The target is a bacterial four helix bundle protein.

Target sequence: MKKASVITEKSYVFALKVVALARAIRKQGEYELASQLIRSGTSIGANVEEAQNGFSRADFIAKIGIALKEAAETRYWLRLLRDSQLSPKDNISQAILDVEELHRILASIVKTSREKPPPQLSILHPQLSAKRLRS

Starting minibinder sequence: MDKDELEEELEEIAEFFKPGLSKSSKTREEFNEAYDEFAEVLKEYGVKKKDDLTPKQQEIYSEIVNLFIQIGFN

Structure prediction before any mutation:
């Protein structure tokens, strides 16, 4: 069995890439954009971790939602750095692809975790009442 | 304390999430309701954070969360 979920592993690997990118950008003298990239890029995985410690579906959705917003922000910083030519060459393009993948995964989790049961009683009651009728 | 009872409840919930039976008869909305039941079980046993669980219970907890994530991703 897996020790950690796929999103947990992917977001951690991405955070390592972000740290490496930010160090290279700071070495080029760009400190403020590097700091923005580190904060948002490492926050994705941090919020995924917090979601796995949540004890309600609402708390889970809220934490994944924060991670999703951080992924969108991180994509913005990466594109800004690429288009302003303030970043190392090939690594920034791959980081953009990686954060776009994280964003798609996180968005899917949020959407499906919010879905409510259909408003038909017969569909809900037969599926659940089998376990309840064994009282 | 009630650790064996909690472990059994968590194992039953984990079985609900497993794909053998879930694909043919369960909807994503039912998995969301099962996750709500999972949360209620943890609350009933006074679990407020993951560290309140034994290592074996943490493993089952993580399996439930991972399965829930996979269902939401598919």

Every structure, gain, loss and neutral effect described here is a computed estimate, not a measurement.

What happens when the binder takes Glu29Thr and Leu42Asp, both in helix 3? The starting design is the incumbent, the one to beat, and it has no reliable placement on the target from which to read contacts.

Result: The pair is expected to hurt, and the mutant also lacks a settled position. Aspartate and threonine generally favor helices less than the residues they replace, which may contribute.

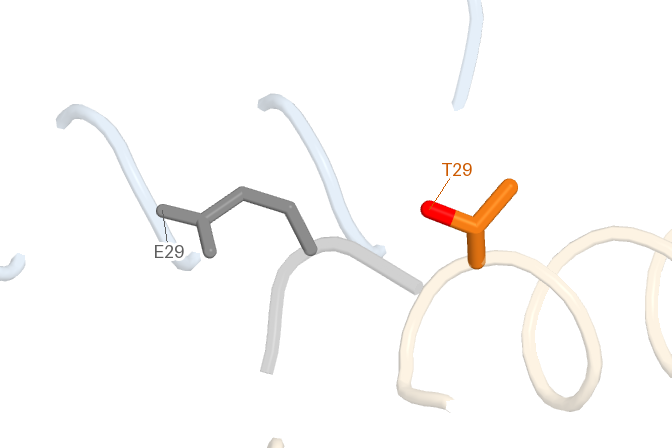
Glu29Thr is shown with the old binder overlaid on the new pose, the old side chain gray and the new one orange; target residues, blue in close-ups, are too distant to appear. These views use one predicted model apiece and draw its polar contacts as dashes; some don't hold up in repeat predictions, and the text doesn't count them.

How does Asn32Glu fare, adding a negative charge at a helix 3 position with no established target partner?

Result: It is predicted to be damaging. Placement remains uncertain, so contacts cannot say why.

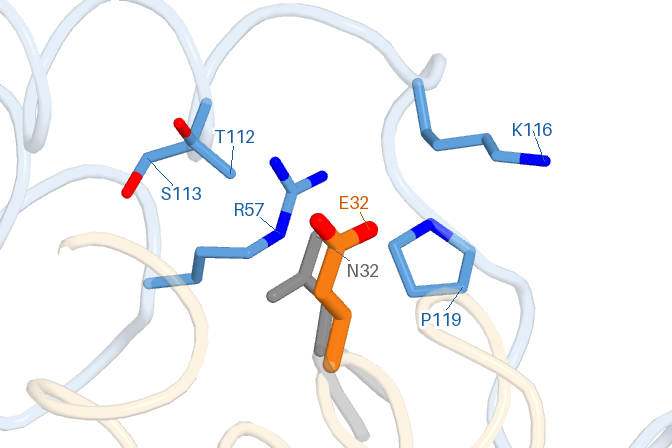
Asn32Glu appears in an overlay with target Arg57, Thr112, Ser113 and Lys116.

What follows from Lys50Thr in a binder loop and Ile69Asn in helix 4, neither site having dependable contacts?

Result: These mutations are expected to hurt. No clear docking emerges; losing a hydrophobic helix residue could matter, but the two effects cannot be separated.

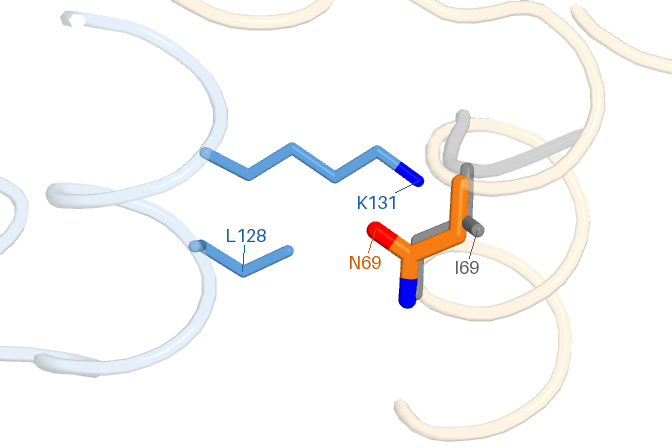
Ile69Asn appears in an overlay with target Leu128 and Lys131.

What if two charged binder residues with undetermined contacts become aromatic, through Asp36Tyr in helix 3 and Lys49Trp in a loop?

Result: The combination is predicted to be damaging. The added rings bring no trustworthy binding arrangement, leaving the cause open.

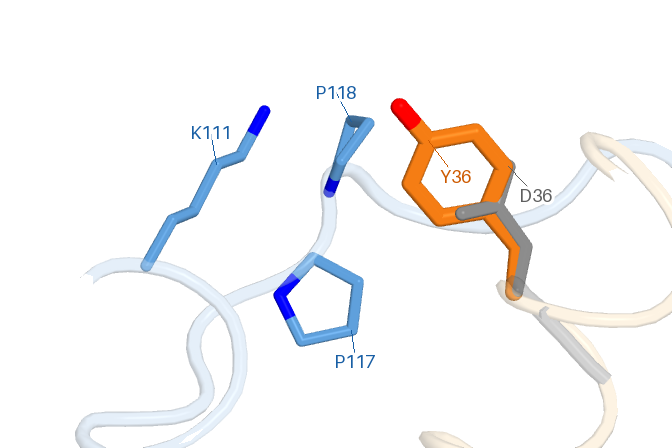
An overlay shows Asp36Tyr with target Lys111, Pro117 and Pro118.

How does Tyr35Val do, replacing a helix 3 ring whose partners are unknown?

Result: It is expected to hurt, and the starting design remains the incumbent. Docking is still unresolved, though a small, beta-branched valine may suit this helix poorly.

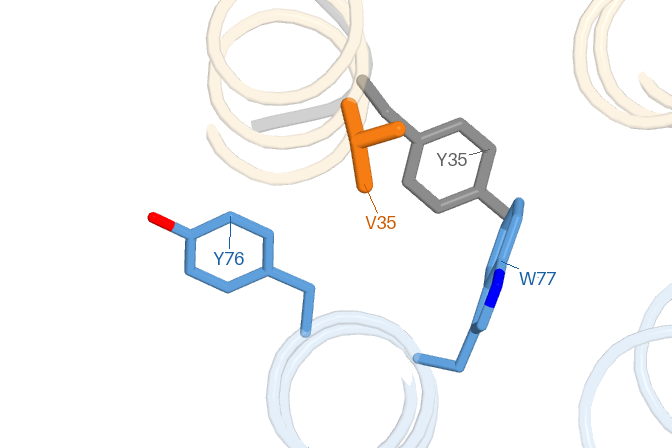
An overlay shows Tyr35Val with target Tyr76 and Trp77.

What comes of Glu33Ala in helix 3 with Gln70Glu in helix 4, again at sites without assignable contacts?

Result: The pair is predicted to be advantageous, and this mutant becomes the incumbent. The binder now has a credible position: its Ala33 rests on target Pro117, while its Glu70 lies against target Ser5 and Val6 and hydrogen bonds to the Val6 backbone. A carboxylate suits the exposed backbone amides at the start of a helix, and alanine suits a nonpolar proline ring, so either mutation could be responsible.

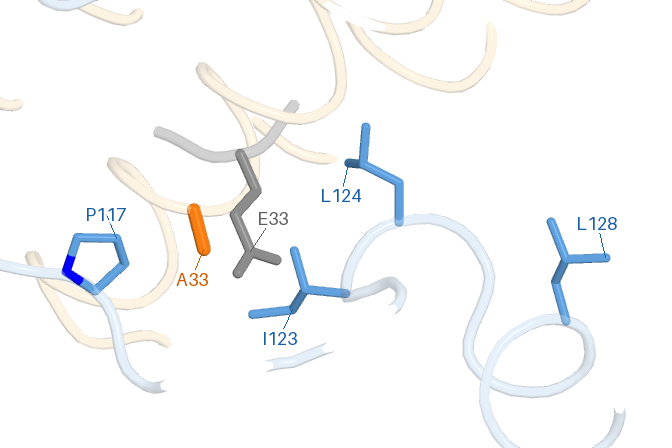
Glu33Ala is shown with target Pro117, Ile123, Leu124 and Leu128.

Binder Phe73, in helix 4, leans on target Ile105. What does Phe73Ala do?

Result: It is expected to help greatly and is carried forward. Ala73 sits against target Ile109, and the backbone of binder Gly72 gains a hydrogen bond to that residue's backbone, although binder Tyr35 loses touch with target Ser56. Removing the bulky ring probably lets the end of helix 4 settle closer to the target helix.

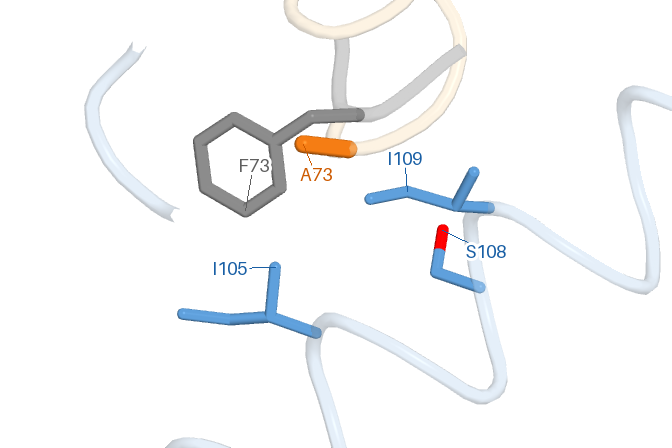
Phe73Ala is shown with target Ile105, Ser108 and Ile109.

What is the effect of Ala33Gly, Glu37Asp and Val41Phe, all in helix 3? In the incumbent, Ala33 touches target Leu121 and Val41 grazes target Leu124. Glu37 lies along target Ser122 to Leu124, hydrogen bonding to Ser122 and the backbone of Ile123 and Leu124.

Result: The set is predicted to be damaging. Gly33 only skims target Pro117 and Ile123, and Asp37 keeps the hydrogen bonds but no longer packs against Ile123. Phe41 reaches target Leu128, binder Glu44 gains a salt bridge to target Arg132, and binder Asn66 a hydrogen bond to target Gln52. Looser packing and a helix-weakening glycine may outweigh those additions.

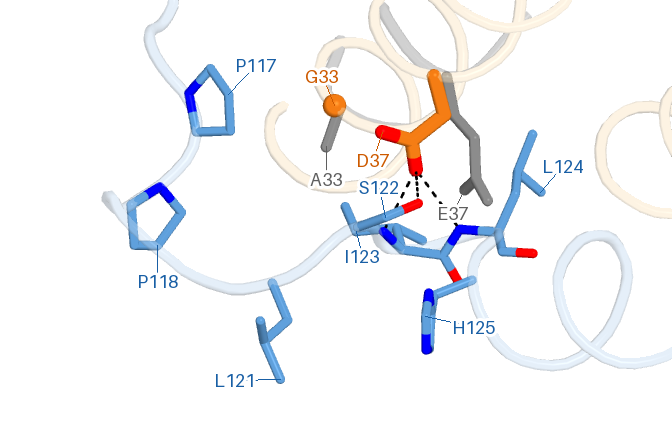
Glu37Asp and Ala33Gly are shown with target Pro117, Pro118 and Leu121 to His125.

How do Glu12Lys, Glu29Lys and Ser62Thr fare together? Glu12 in helix 1 touches target Leu124, Glu29 in helix 3 meets target Lys116 and the like-charged Glu115, and Ser62 in helix 4 has no lasting partner.

Result: They are predicted to be tolerated, and the incumbent stays. Lys12 still touches Leu124, Lys29 shifts to target Pro118, Thr62 remains free, and binder Ile69 loses target Gln52. Any relief from charge repulsion may be offset by lost packing.

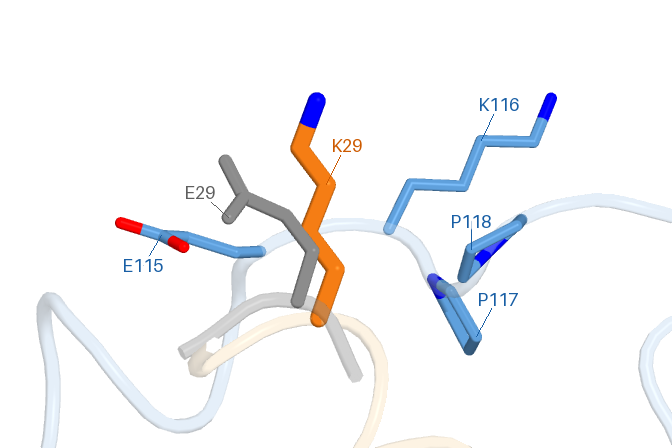
Glu29Lys is shown with target Glu115 to Pro118.

What about Glu40Phe, Val47Phe and Val65Ala? Glu40 in helix 3 makes no consistent target contact, loop residue Val47 touches target Phe55, and Val65 in helix 4 touches target Gln52.

Result: This mutant is expected to hurt badly. Phe40 finds no partner, while Phe47 and Ala65 keep the old ones. Binder Phe68 loses target Ser113, although binder Tyr61, Asn66 and Ile69 gain target Asn53, Gln52 and Ile7, respectively. Helix 4 may be shifting, but the contacts do not explain so large a drop.

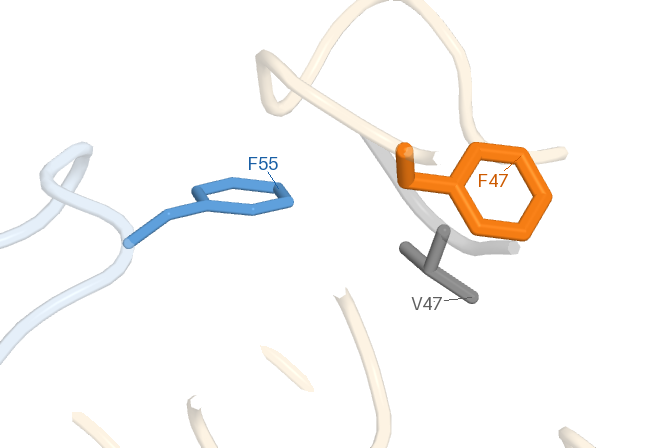
Val47Phe is shown with target Phe55.

Binder Glu9 in helix 1 touches target Leu124, and binder Ile69 in helix 4 touches target Ser5, Gln52 and Phe60. What do Glu9Lys and Ile69Met bring?

Result: They are expected to help, and both enter the incumbent. Lys9 retains Leu124, while Met69 keeps the old partners and adds target Ile7, Val48 and Ala51. Binder Tyr35 regains target Ser56, and binder Tyr61 and Asn66 gain contacts with target Gln52. Flexible methionine plausibly fills this largely hydrophobic patch better, though it is not tested alone.

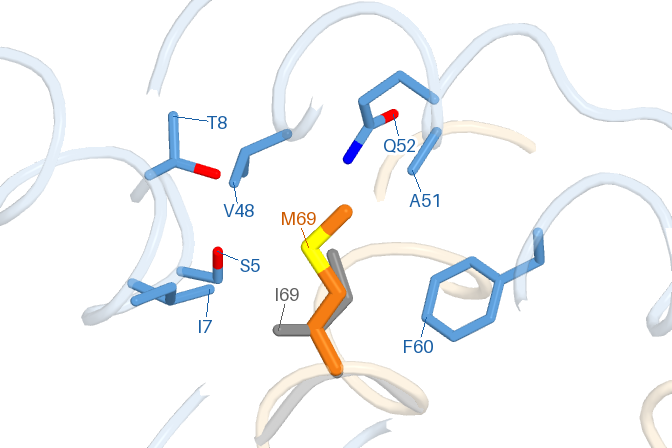
Ile69Met is shown with target Ser5, Ile7, Val48, Ala51, Gln52 and Phe60.

How does Phe16Met fare in helix 1, where the binder's ring rests on target Ile123?

Result: The mutation is predicted to be damaging. Met16 holds no persistent contact, binder Ala34 loses Ile123, and binder Glu37 loses its hydrogen bond and packing with target Ser122. Binder Glu29 does pick up target Pro117. The rigid ring appears to steady this target loop for neighboring residues too.

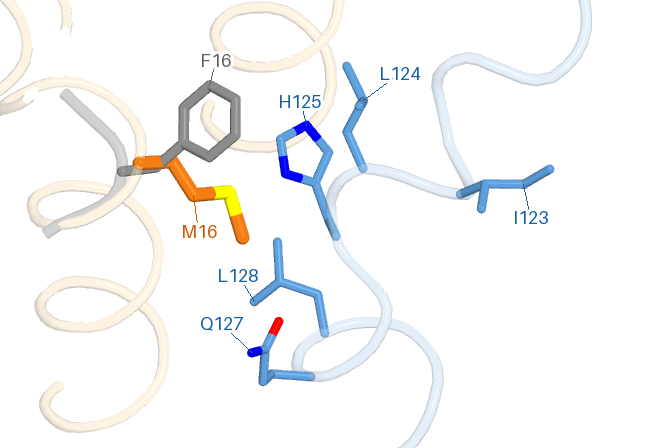
Phe16Met is shown with target Ile123, Leu124, His125, Gln127 and Leu128.

What does Glu29Lys do alone? The incumbent's Glu29 touches target Glu115, Lys116 and Pro118, bringing two negative charges close together.

Result: It is expected to be neutral and is not kept. Lys29 retains only Pro118, and binder Asn32 gains a hydrogen bond to the backbone of target Ser113. The repulsion may cost little, or its removal may merely balance the lost packing.

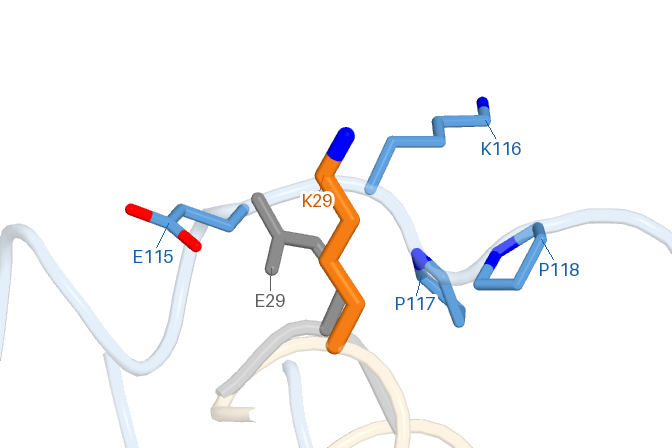
Glu29Lys is shown with target Glu115, Lys116, Pro117 and Pro118.

What happens with Glu29Val, Tyr35Gln and Glu37Ile in helix 3? Glu29 has the partners just described, Tyr35 lies against target Ser56 and Arg57, and Glu37 hydrogen bonds along target Ser122 to Leu124.

Result: The trio is predicted to be severely damaging, and the binder can no longer be placed reliably. An isoleucine side chain cannot make glutamate's hydrogen bonds, a likely cause, though losing the tyrosine ring or adding valine may also count.

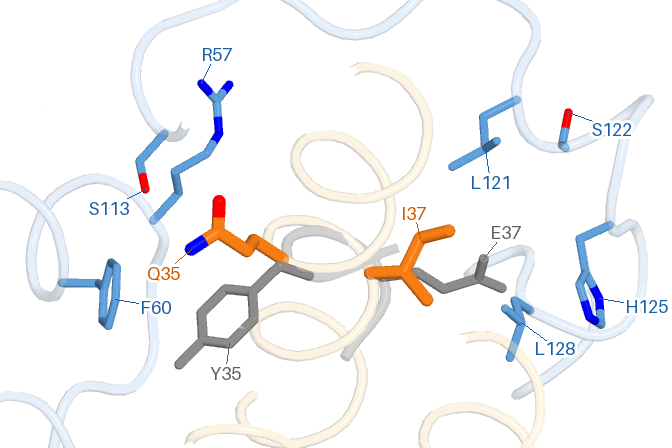
Glu37Ile and Tyr35Gln are shown with target Arg57, Phe60, Ser113, Leu121 and Ser122.

Binder Phe16 touches target Ile123, while binder Ser62 has no regular partner. How do Phe16Tyr and Ser62Thr compare?

Result: The pair is predicted to be tolerated, leaving the incumbent in place. Tyr16 keeps Ile123, though binder Glu37 stops packing there, and Thr62 just brushes target Gln52. Set beside the methionine mutant, this suggests that an aromatic ring is what position 16 needs.

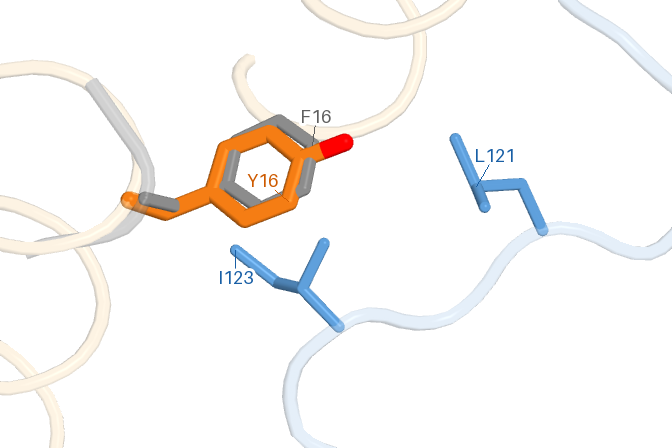
Phe16Tyr is shown with target Leu121 and Ile123.

What does Ser62Thr do by itself, adding a methyl group at that unengaged helix 4 site?

Result: It is expected to make little difference and is not adopted. Thr62 reaches target Lys2 while binder Met69 loses target Ala51, perhaps an even trade.

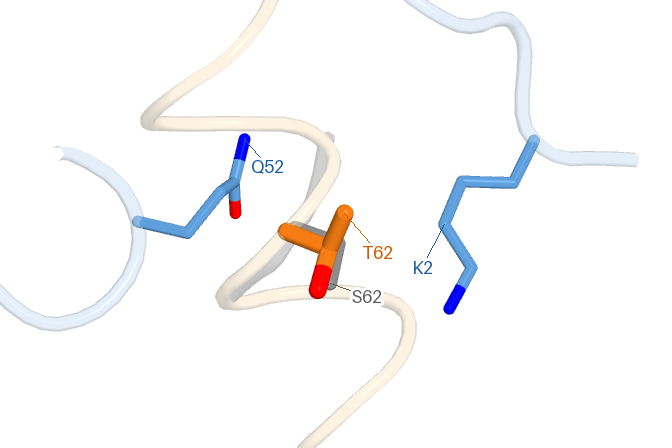
Ser62Thr is shown with target Lys2 and Gln52.

What follows from Tyr35Glu, Val47Pro and Glu70Asp? Tyr35 in helix 3 touches target Ser56 and Arg57, loop residue Val47 touches target Phe55, and Glu70 in helix 4 meets target Ser5 and Val6, hydrogen bonding to the latter's backbone.

Result: Together they are expected to hurt greatly, and no dependable docking survives. The lost ring, a proline-constrained loop and an acid possibly too short to reach Val6 are all candidate causes.

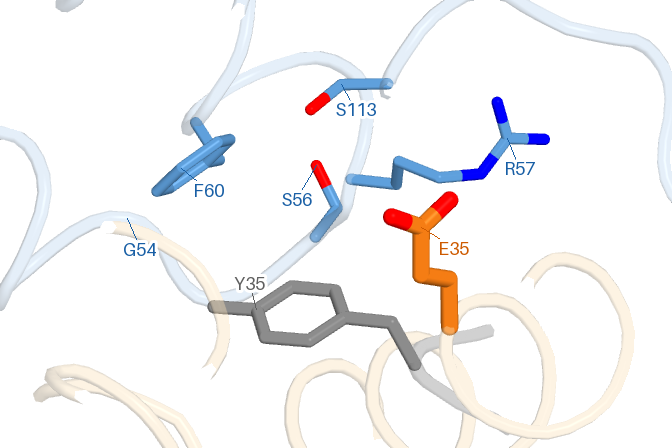
Tyr35Glu is overlaid on the incumbent's pose with target Gly54, Ser56, Arg57, Phe60 and Ser113.

How do Arg28Met, Tyr61His and Ser62Thr fare? Arg28 in helix 3 touches target Thr112. In helix 4, Tyr61 lies against target Gln52 and Phe55 and hydrogen bonds to the Gln52 backbone, while Ser62 is unengaged.

Result: The set is predicted to be advantageous and is kept. Met28 stays on Thr112, and His61 meets target Asn53 and Phe55 and hydrogen bonds to the backbone of target Gly54. The Thr62 backbone bonds to Gln52, and binder Asn66 gains target Ser5. Since Ser62Thr alone is neutral, the benefit probably involves the other mutations, perhaps with the smaller histidine letting helix 4 fit more closely.

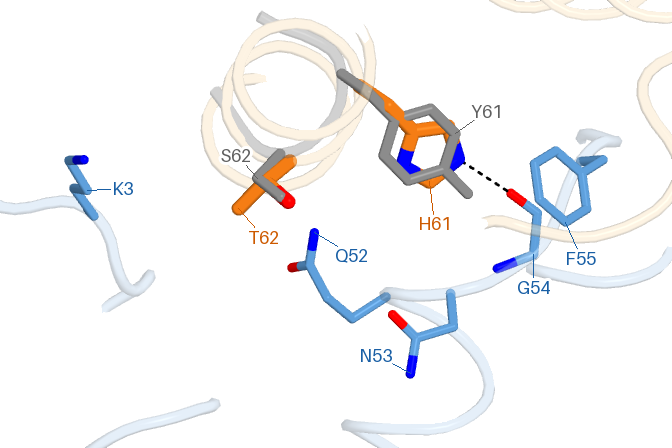
Tyr61His and Ser62Thr are shown with target Lys3 and Gln52 to Phe55.

This mutant is the best design overall and is predicted to be far better than the start, with a confidently modelled interface. It carries Glu9Lys, Arg28Met, Glu33Ala, Tyr61His, Ser62Thr, Ile69Met, Gln70Glu and Phe73Ala.

Final sequence: MDKDELEEKLEEIAEFFKPGLSKSSKTMEEFNAAYDEFAEVLKEYGVKKKDDLTPKQQEIHTEIVNLFMEIGAN

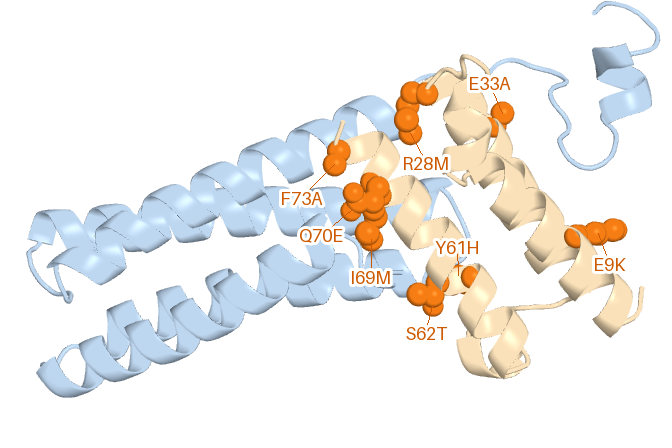
The final complex shows the target in pale blue, the binder in pale orange and side chains that differ from the start as orange spheres.

What does this target want from a binder? On binder helix 4, the predictions favor a flexible hydrophobic residue at 69 for target Ile7, Val48, Ala51 and Phe60, glutamate at 70 for the target Val6 backbone, and histidine at 61 beside target Asn53 to Phe55. Each of these arrives alongside other mutations. The clearest single lesson is a small residue at 73, which seems to let binder Gly72 bond to target Ile109.

For the target loop from Leu121 to Leu124, the predictions favor an aromatic ring at binder position 16, alanine at 33 and a hydrogen-bonding glutamate at 37. The modelled interface also rests on binder Asn32 bonding to the target backbone around Ser113, binder Tyr35 against target Ser56 and Arg57, binder Asp36 in a salt bridge with Arg57, and binder Leu42 and Val47 on target Phe55.

Reversing the charge at binder position 29 brings no predicted gain. The predictions favor avoiding a bulky ring at 73 and methionine at 16, and leaving Asn32 and Tyr35 in place. They also disfavor replacing binder Glu37 or Val47, although that evidence comes only from combined mutations.